The surface this binder covers on its target, a DUF1524 domain-containing protein from Gammaproteobacteria, centres on an exposed loop running into a short strand. Beside it lie a partly hydrophobic patch and some positively charged side chains. The binder is a helical miniprotein of 89 residues. All structures and changes in binding described here come from computation, not experiment.

Target sequence: MIGRLVLLAMFFSIVGCGQDPKSDQVTAIEEWPKEWTYEEGSCQNTETRLLVAEAADFIQWADPEACTIAQGAWQSWGRDAVLPYSVIWVVPLVTSGQAQISGATDWSREKQLEFLNDPDNLIILDTVSAKERGDHGPEQWRPIYKFWCEYAMRWQRVKSHYGLELTAEEQTSLVEMRQACEPDAS

Starting binder sequence: MSEAIMRLLFEEIDEFRRDSEGRPPGLAAMFQRFKSRINPENTPEEAKRIGIEVLSDASPDELYEFEAVLDYLLDVAEERYERRERRRR

Co-folded model of the target and the binder:
């Protein structure tokens, strides 16, 4: 007699309430770390090391240890100009916004930092070009023509290395830009 | 056409000063001094000359950076003007 009462009570509590939609775990854009990292024993972070490597002229340092840039000159990828420190920015080639819409929705914090500090995923843009590009892919924004080949190759390489997806619109633009890799392919 | 480009330059200077705060220190103040001495009726060449005169006590490095940024902001203003003219045609 006791077992029949327990079985009847169990039928009323489970129907229609046990499912959580999995889609809401994927829709939120998570804020990624916005910090440059340091190698052991160096006062130069990722941004500084990139700017040293890409300098178009001598760098003037704010300090004798060469930790902080005071002045220099860099070629922007968005404008055919060599520009001073105050109007150029080191930015990801594939942004965190791009990465998240391309499959980077469950990366660890460490992988997010690696992606944003990877020298192969870093370019230099002037302030206006950086604002115009935002999170756009190559289907909506392109660097100046002299960087088409390298931008397209690095976009494909970075997305492949990190397991990120390319859309058909991205691929169409990248194919066009990669034609600049072959200056005389008649 | 010169006045329209100079008005766009005024907008670009204001935006630069907001964006560049603390990078490097003092450059935003230099652009405030410059902007206070020019007006929309100046040609770009007159405005550059006035800038050099206003900043004649600046170091060579400061003057170099000022001129490079000013040339950049003028180039941006000219592009904005040309885009607006293309849309009106």
């Amino acid at each position: 007699m006791i077992g029949r009462l327990v079985l009847l009570a169990m039928f009323f509590s489970i129907v229609g309430c046990g499912q959580d939609p999995k889609s809401d775990q994927v829709t939120a854009i998570e804020e990624w770390p916005k910090e440059w990292t340091y190698e052991e024993g160096s006062c130069q972070n990722t941004e500084t090391r990139l700017l040293v490597a890409e300098a178009a002229d001598f760098i003037q340092w704010a300090d004798p240890e060469a930790c902080t840039i005071a002045q220099g000159a860099w070629q922007s990828w968005g404008r055919d100009a060599v520009l001073p420190y105050s109007v150029i920015w080191v930015v990801p080639l594939v942004t965190s916004g791009q990465a998240q819409i391309s499959g980077a929705t469950d990366w660890s914090r460490e992988k997010q930092l690696e992606f944003l500090n990877d020298p192969d995923n870093l370019i230099i843009l002037d302030t206006v070009s950086a604002k115009e590009r935002g999170d756009h892919g190559p289907e909506q924004w392109r660097p100046i023509y002299k960087f088409w080949c390298e931008y397209a190759m690095r976009w494909q390489r970075v997305k492949s290395h990190y397991g990120l997806e390319l859309t058909a619109e991205e691929q169409t633009s990248l194919v066009e830009m990669r034609q600049a890799c072959e200056p005389d392919a008649s | 056409m010169s006045e329209a480009i100079m008005r766009l330059l005024f907008e670009e200077i204001d935006e630069f000063r907001r964006d560049s705060e603390g990078r490097p220190p003092g450059l935003a103040a230099m652009f405030q001094r410059f902007k206070s001495r020019i007006n929309p009726e100046n040609t770009p060449e007159e405005a550059k000359r006035i800038g050099i005169e206003v900043l004649s006590d600046a170091s060579p490095d400061e003057l170099y950076e000022f001129e490079a940024v000013l040339d950049y902001l003028l180039d941006v203003a000219e592009e904005r003007y040309e885009r607006r003219e293309r849309r009106r045609r």

Helix 1 of the binder lays Phe16 against the target's Ser86 and Val87, reaches the backbone of target Ile88 with Arg23, and pairs Glu15 and Asp19 with target Lys131. From helix 4, Glu65 hydrogen-bonds to target Ser86, while Tyr72 settles among the target's Arg79, Leu83, Val87 and Asp126. Each mutant is made from, and compared with, the incumbent, the best design so far.

The mutant S20N is predicted to bind far more weakly than the starting design. Binder Ser20, in helix 1, has no steady contact to lose, yet with asparagine no reliable placement on the target emerges. The contacts do not explain this, and the serine stays.

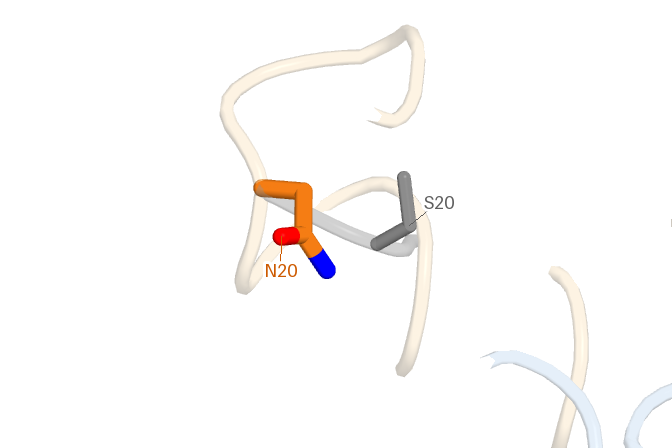
S20N laid onto the starting pose, with no target residue near enough to draw; close-ups show old side chains in gray, new ones in orange and target residues in blue. Only one of the repeated predictions is pictured each time, with dashes for its possible hydrogen bonds; only those that persist from model to model count as bonds in the text.

The binder bearing E62M+Y64V is expected to stick to the target better than the incumbent. Neither helix 4 position has a steady contact before or after. Elsewhere, binder Asp19 takes over from Arg23 against target Trp89, binder Tyr72 gains contact with target Val128, and binder Asp75 loses its salt bridge to target Arg79. The benefit may be indirect, through how the helix sits, and both replacements are carried forward.

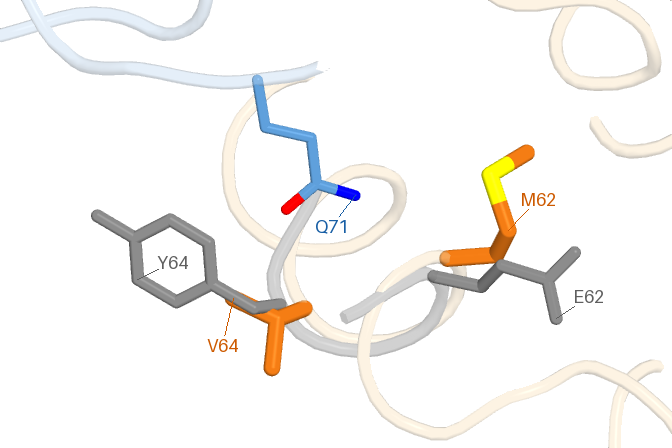
E62M+Y64V, shown with target Gln71.

With L8F+L27V, the modelled complex seems about as tightly bound. Binder position 8, in helix 1, stays clear of the target. In helix 2, the shorter valine gives up Leu27's faint contact with target Ser86, and binder Arg23 loses its hydrogen bonds to the backbone of target Tyr85 and Ile88. The pair is not kept.

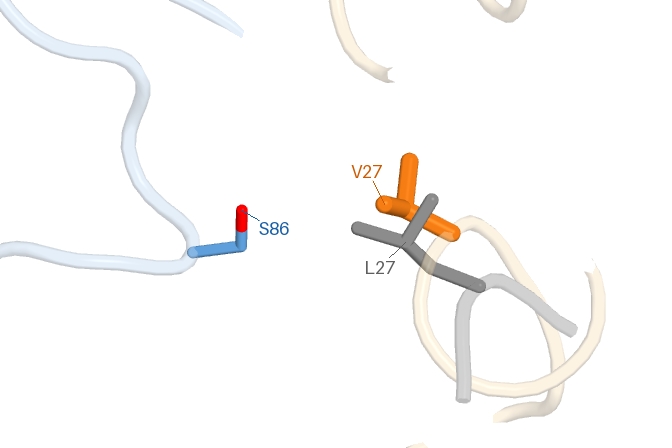
L27V, shown with target Ser86.

Applied to the incumbent, E21W+A68R is predicted to be highly detrimental to binding. Binder position 21, in helix 1, makes no steady contact either way. In helix 4, Arg68 rests on target Pro84 as the alanine does, and binder Asp75 regains its salt bridge to target Arg79. A long, charged side chain may be awkward against the proline, but the contacts show no clear cause and the tryptophan could share the blame.

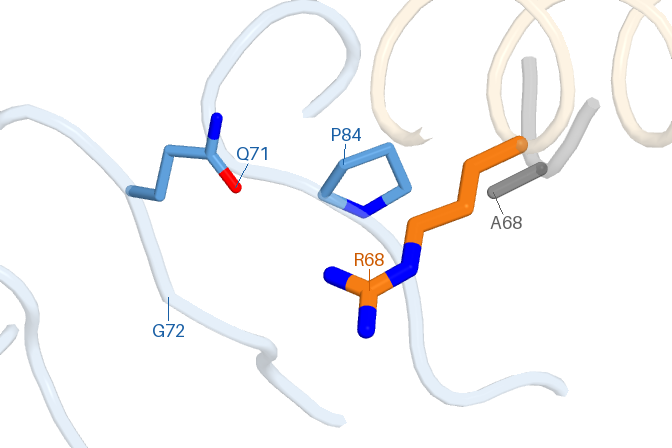
A68R, shown with target Gln71, Gly72 and Pro84.

Given P24H+I52E, the binder is computed to bind about as readily as before. In the loop after helix 1, Pro24 only grazes target Ser86, whereas histidine lies against both Tyr85 and Ser86. Binder Arg23 moves from target Tyr85 to Trp89, and binder Asp61 and Glu65 gain hydrogen bonds to the target. Position 52, in helix 3, stays out of the interface. The new contacts bring no net gain, and the incumbent stands.

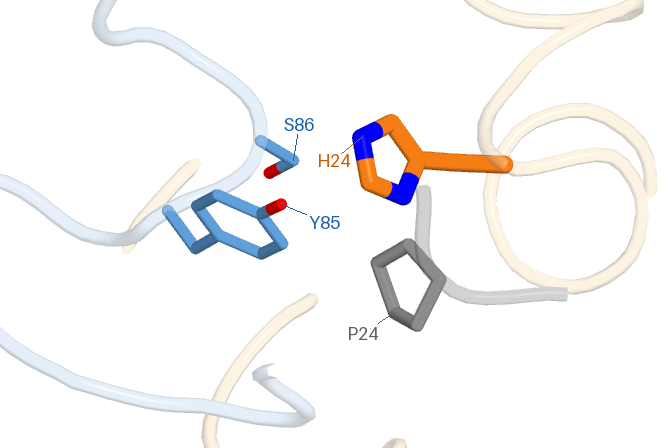
P24H, shown with target Tyr85 and Ser86.

The mutant R23E+A68N is predicted to bind far more weakly than the incumbent. Binder Arg23 donates hydrogen bonds to the backbone of target Tyr85 and Ile88, which glutamate cannot do, and the position loses its hold. Binder Asn68 only brushes target Pro84, and the binder shifts on the surface. Losing the arginine is a plausible cause, though this pair cannot isolate it.

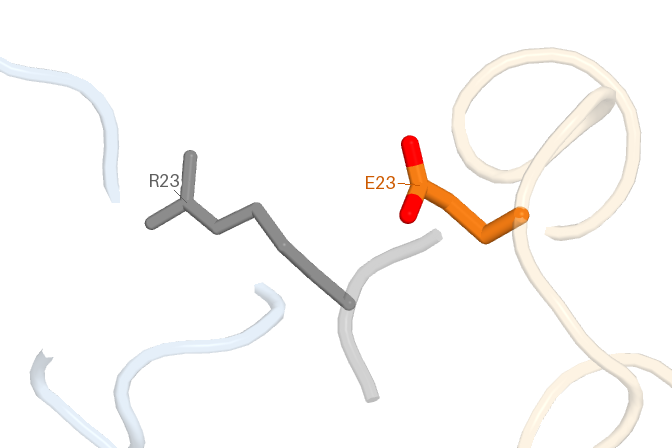
R23E, with the old binder laid onto the new pose and no target residue near enough to draw.

The binder bearing R18E is expected to stick about as well as the incumbent. Arg18, in helix 1, has no steady partner, and glutamate merely skims target Met1. This position seems peripheral enough to tolerate a charge reversal, but the replacement is not adopted.

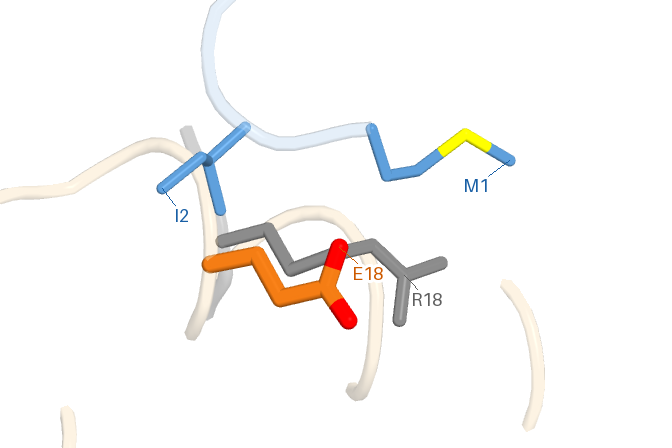
R18E, shown with target Met1 and Ile2.

With E15Y+S20I, the modelled complex seems just about as tightly bound. Tyrosine trades binder Glu15's salt bridge to target Lys131 for a glancing contact, and Ile20 grazes target Ser86 much as the serine does in the incumbent. The salt bridge may be dispensable, or new hydrogen bonds from binder Asp61, Glu65 and Tyr72 may compensate. Neither replacement is kept.

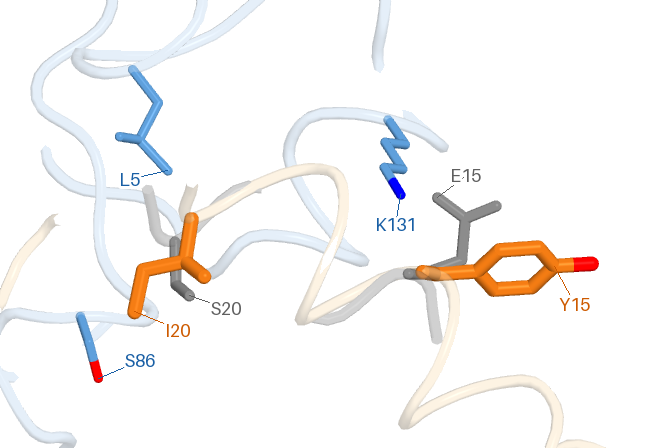
E15Y+S20I, shown with target Leu5, Ser86 and Lys131.

On its own, R23I is predicted to be highly detrimental to binding. Isoleucine lies against target Trp89 but cannot hydrogen-bond to the backbone of Tyr85 and Ile88. The binder shifts, its Phe16 leaving target Ser86 and its Glu65 leaving target Pro84. Together with the glutamate mutant, this suggests that arginine's reach and hydrogen-bond donors help fix the binder in place.

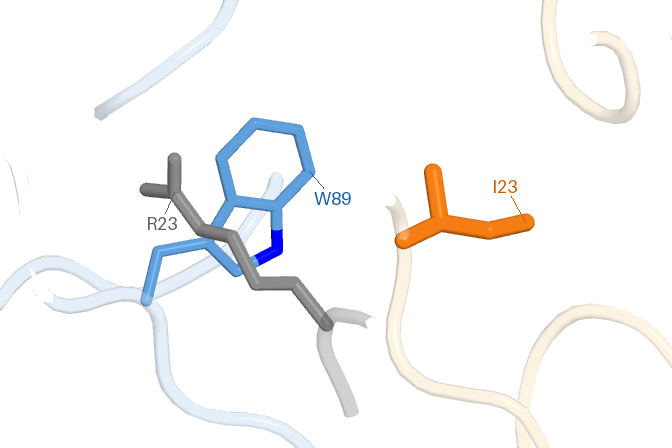
R23I, with the old binder laid onto the new pose, shown with target Trp89.

Given P24H+A68G, the binder is computed to bind more readily. Its His24 again lies against target Tyr85 and Ser86, with the same rearrangements nearby, while glycine leaves only a light touch on target Pro84. Since P24H+I52E was neutral, removing the methyl group at 68 may help helix 4 settle against the target loop, although no mutant tests it alone. Both replacements join the incumbent.

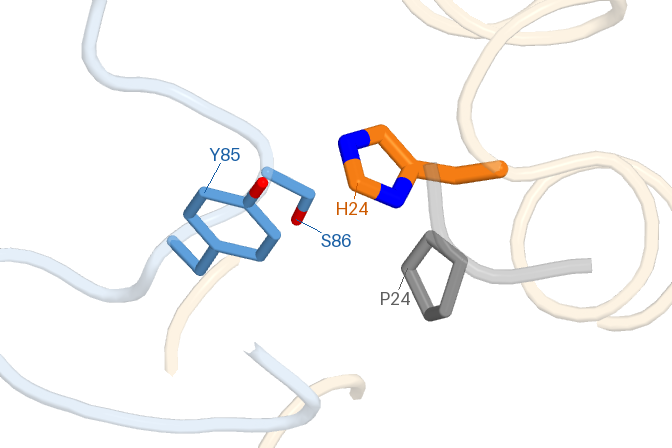
P24H, with the old binder laid onto the new pose, shown with target Tyr85 and Ser86.

The mutant D61E+E65R is predicted to bind far more weakly than the incumbent. No dependable bound arrangement is found. In the incumbent, the backbone of binder Asp61 hydrogen-bonds to target Gln71, while binder Glu65 rests on target Pro84 and hydrogen-bonds to the backbone of Tyr85 and Ser86 and to the serine side chain. Arginine cannot accept hydrogen bonds as a carboxylate does, making E65R the likelier culprit, though the two are not separated.

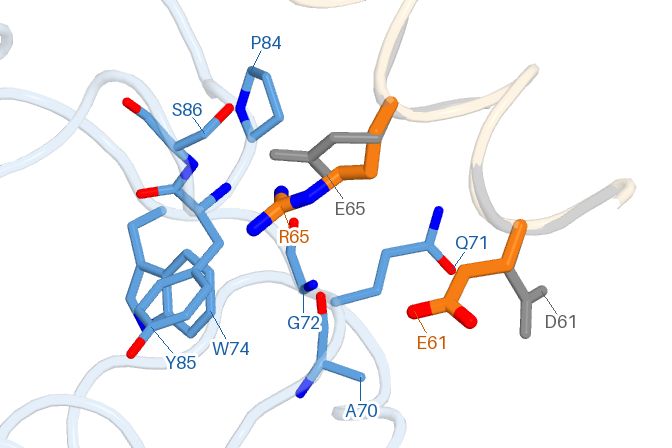
D61E+E65R laid onto the incumbent's pose, shown with target residues including Gln71, Pro84, Tyr85 and Ser86.

The binder bearing L27V alone is expected to stick better than the incumbent. Valine sits against target Ser86, which leucine only grazes, and binder Arg23 gains a salt bridge to target Glu47. The same replacement brought no gain alongside L8F, so the smaller side chain may fit closely only with the binder's newer His24 and Gly68. It is carried forward.

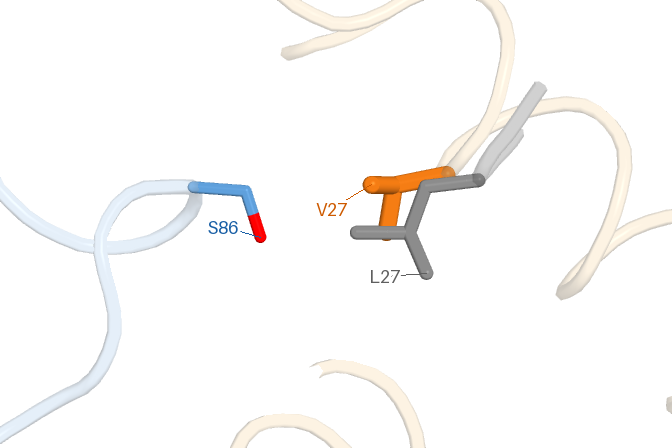
L27V, shown with target Ser86.

With Y72W, the modelled complex seems more loosely bound. Tryptophan keeps binder Tyr72's contacts with the target's Arg79, Leu83, Val87 and Asp126, and also lies against Thr127 and Val128. However, the hydrogen bonds to Asp126 and to the backbone of Thr127 and Val128 disappear. A larger ring apparently cannot make up for the tyrosine hydroxyl, so tyrosine stays.

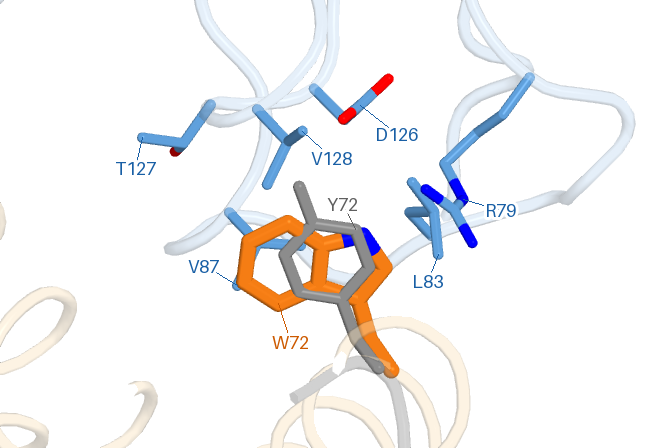
Y72W, shown with target Arg79, Leu83, Val87, Asp126, Thr127 and Val128.

Applied to the incumbent, E65M is predicted to be detrimental to binding. Methionine has similar reach to glutamate but only brushes the target's Gln71, Pro84 and Ser86, forming none of the hydrogen bonds to the loop. Binder Val27 also loses target Ser86, and a new hydrogen bond from binder Asp61 to target Gln60 does not compensate. The carboxylate seems to be what matters here.

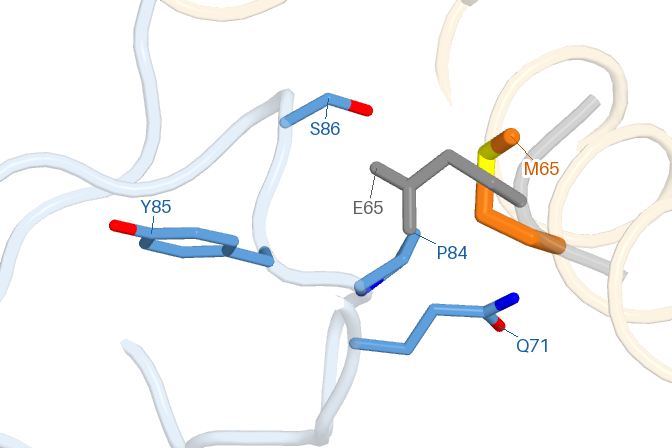
E65M, shown with target Gln71, Pro84, Tyr85 and Ser86.

Given S2N+L8F, the binder is computed to bind about as before. Both positions lie early in helix 1 and make no steady contact with either old or new side chains. The interface is unchanged, and so is the incumbent.

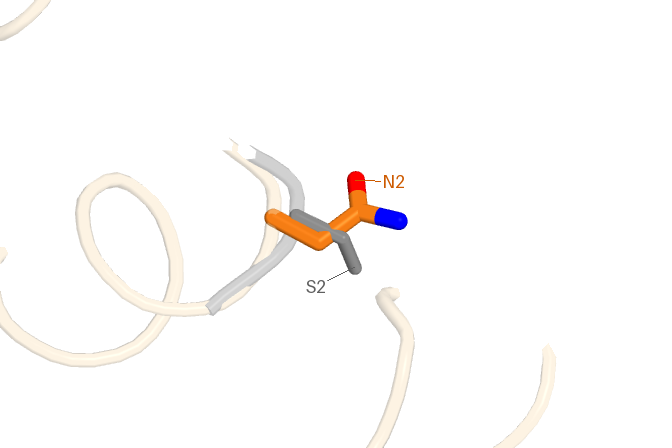
S2N, with no target residue near enough to draw.

The mutant H24G+E65L is predicted to bind far more weakly than the incumbent. Glycine removes binder His24's contact with target Tyr85 and Ser86, while binder Leu65 keeps target Pro84 but loses the hydrogen bonds. Binder Val27 also leaves target Ser86. The drop exceeds that for E65M, perhaps because two holds on the same loop go at once.

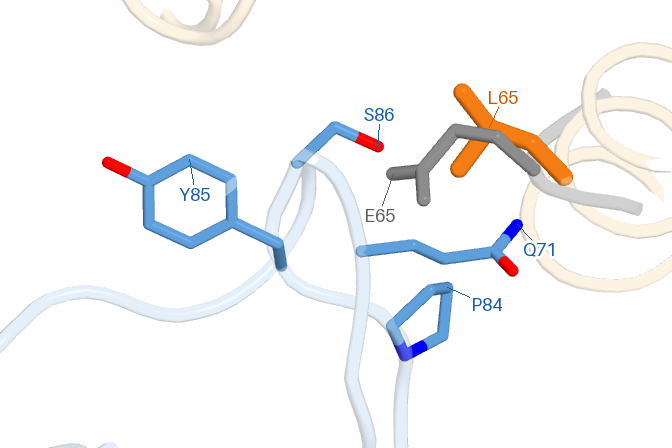
E65L, shown with target Gln71, Pro84, Tyr85 and Ser86.

The binder bearing S20N+F34L is expected to stick about as well as the incumbent. Its Asn20 and Arg23 gain hydrogen bonds to the backbone of target Ser86, but Arg23 loses target Glu47 and Val27 loses Ser86. Position 34, in helix 2, has no steady contact. The earlier collapse with S20N therefore seems to depend on the surrounding binder sequence. The pair is not kept.

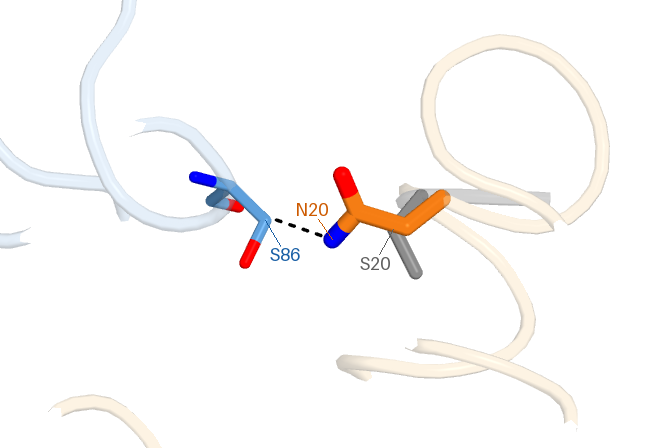
S20N, shown with target Ser86.

The best design overall carries P24H+L27V+E62M+Y64V+A68G. It is predicted to bind far better than the starting design, with a confidently modelled interface.

Final binder sequence: MSEAIMRLLFEEIDEFRRDSEGRHPGVAAMFQRFKSRINPENTPEEAKRIGIEVLSDASPDMLVEFEGVLDYLLDVAEERYERRERRRR

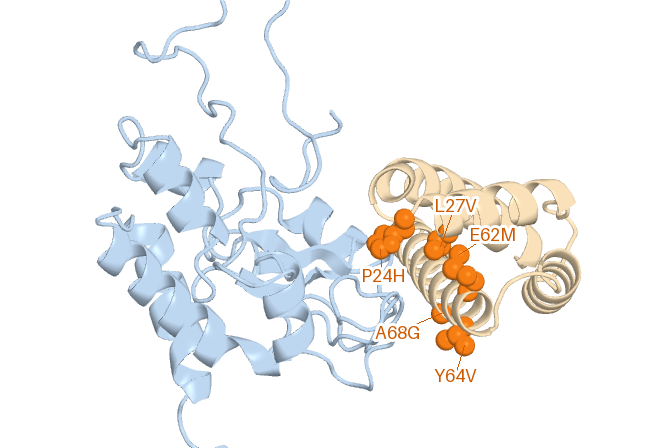
The final complex, with the target in pale blue, the binder in pale orange and side chains that differ from the start as orange spheres.

The predictions favor a binder that satisfies the polar groups of the target from Pro84 to Ile88 and around Asp126. That means glutamate at binder position 65 for the backbone of Tyr85 and Ser86, arginine at 23 for Glu47 and the Ile88 backbone, and tyrosine at 72 for both aromatic packing and hydrogen bonding near Asp126. Every mutant replacing one of these is predicted to bind worse.

Around them, the models favor a close fit: histidine at binder position 24 and valine at 27 against target Ser86, and, less certainly, glycine at 68 opposite Pro84. Binder Phe16, Val69 and Val76 cover target Val87 and Val128, and binder acids pair with target Lys131 and Arg79, though of these only Glu15 is tested and it appears replaceable. Met62 and Val64 help as a pair without steady contacts. The predictions argue against trading the central hydrogen bonds for hydrophobic bulk, reversing the charge at 23 or 65, and probably enlarging position 68.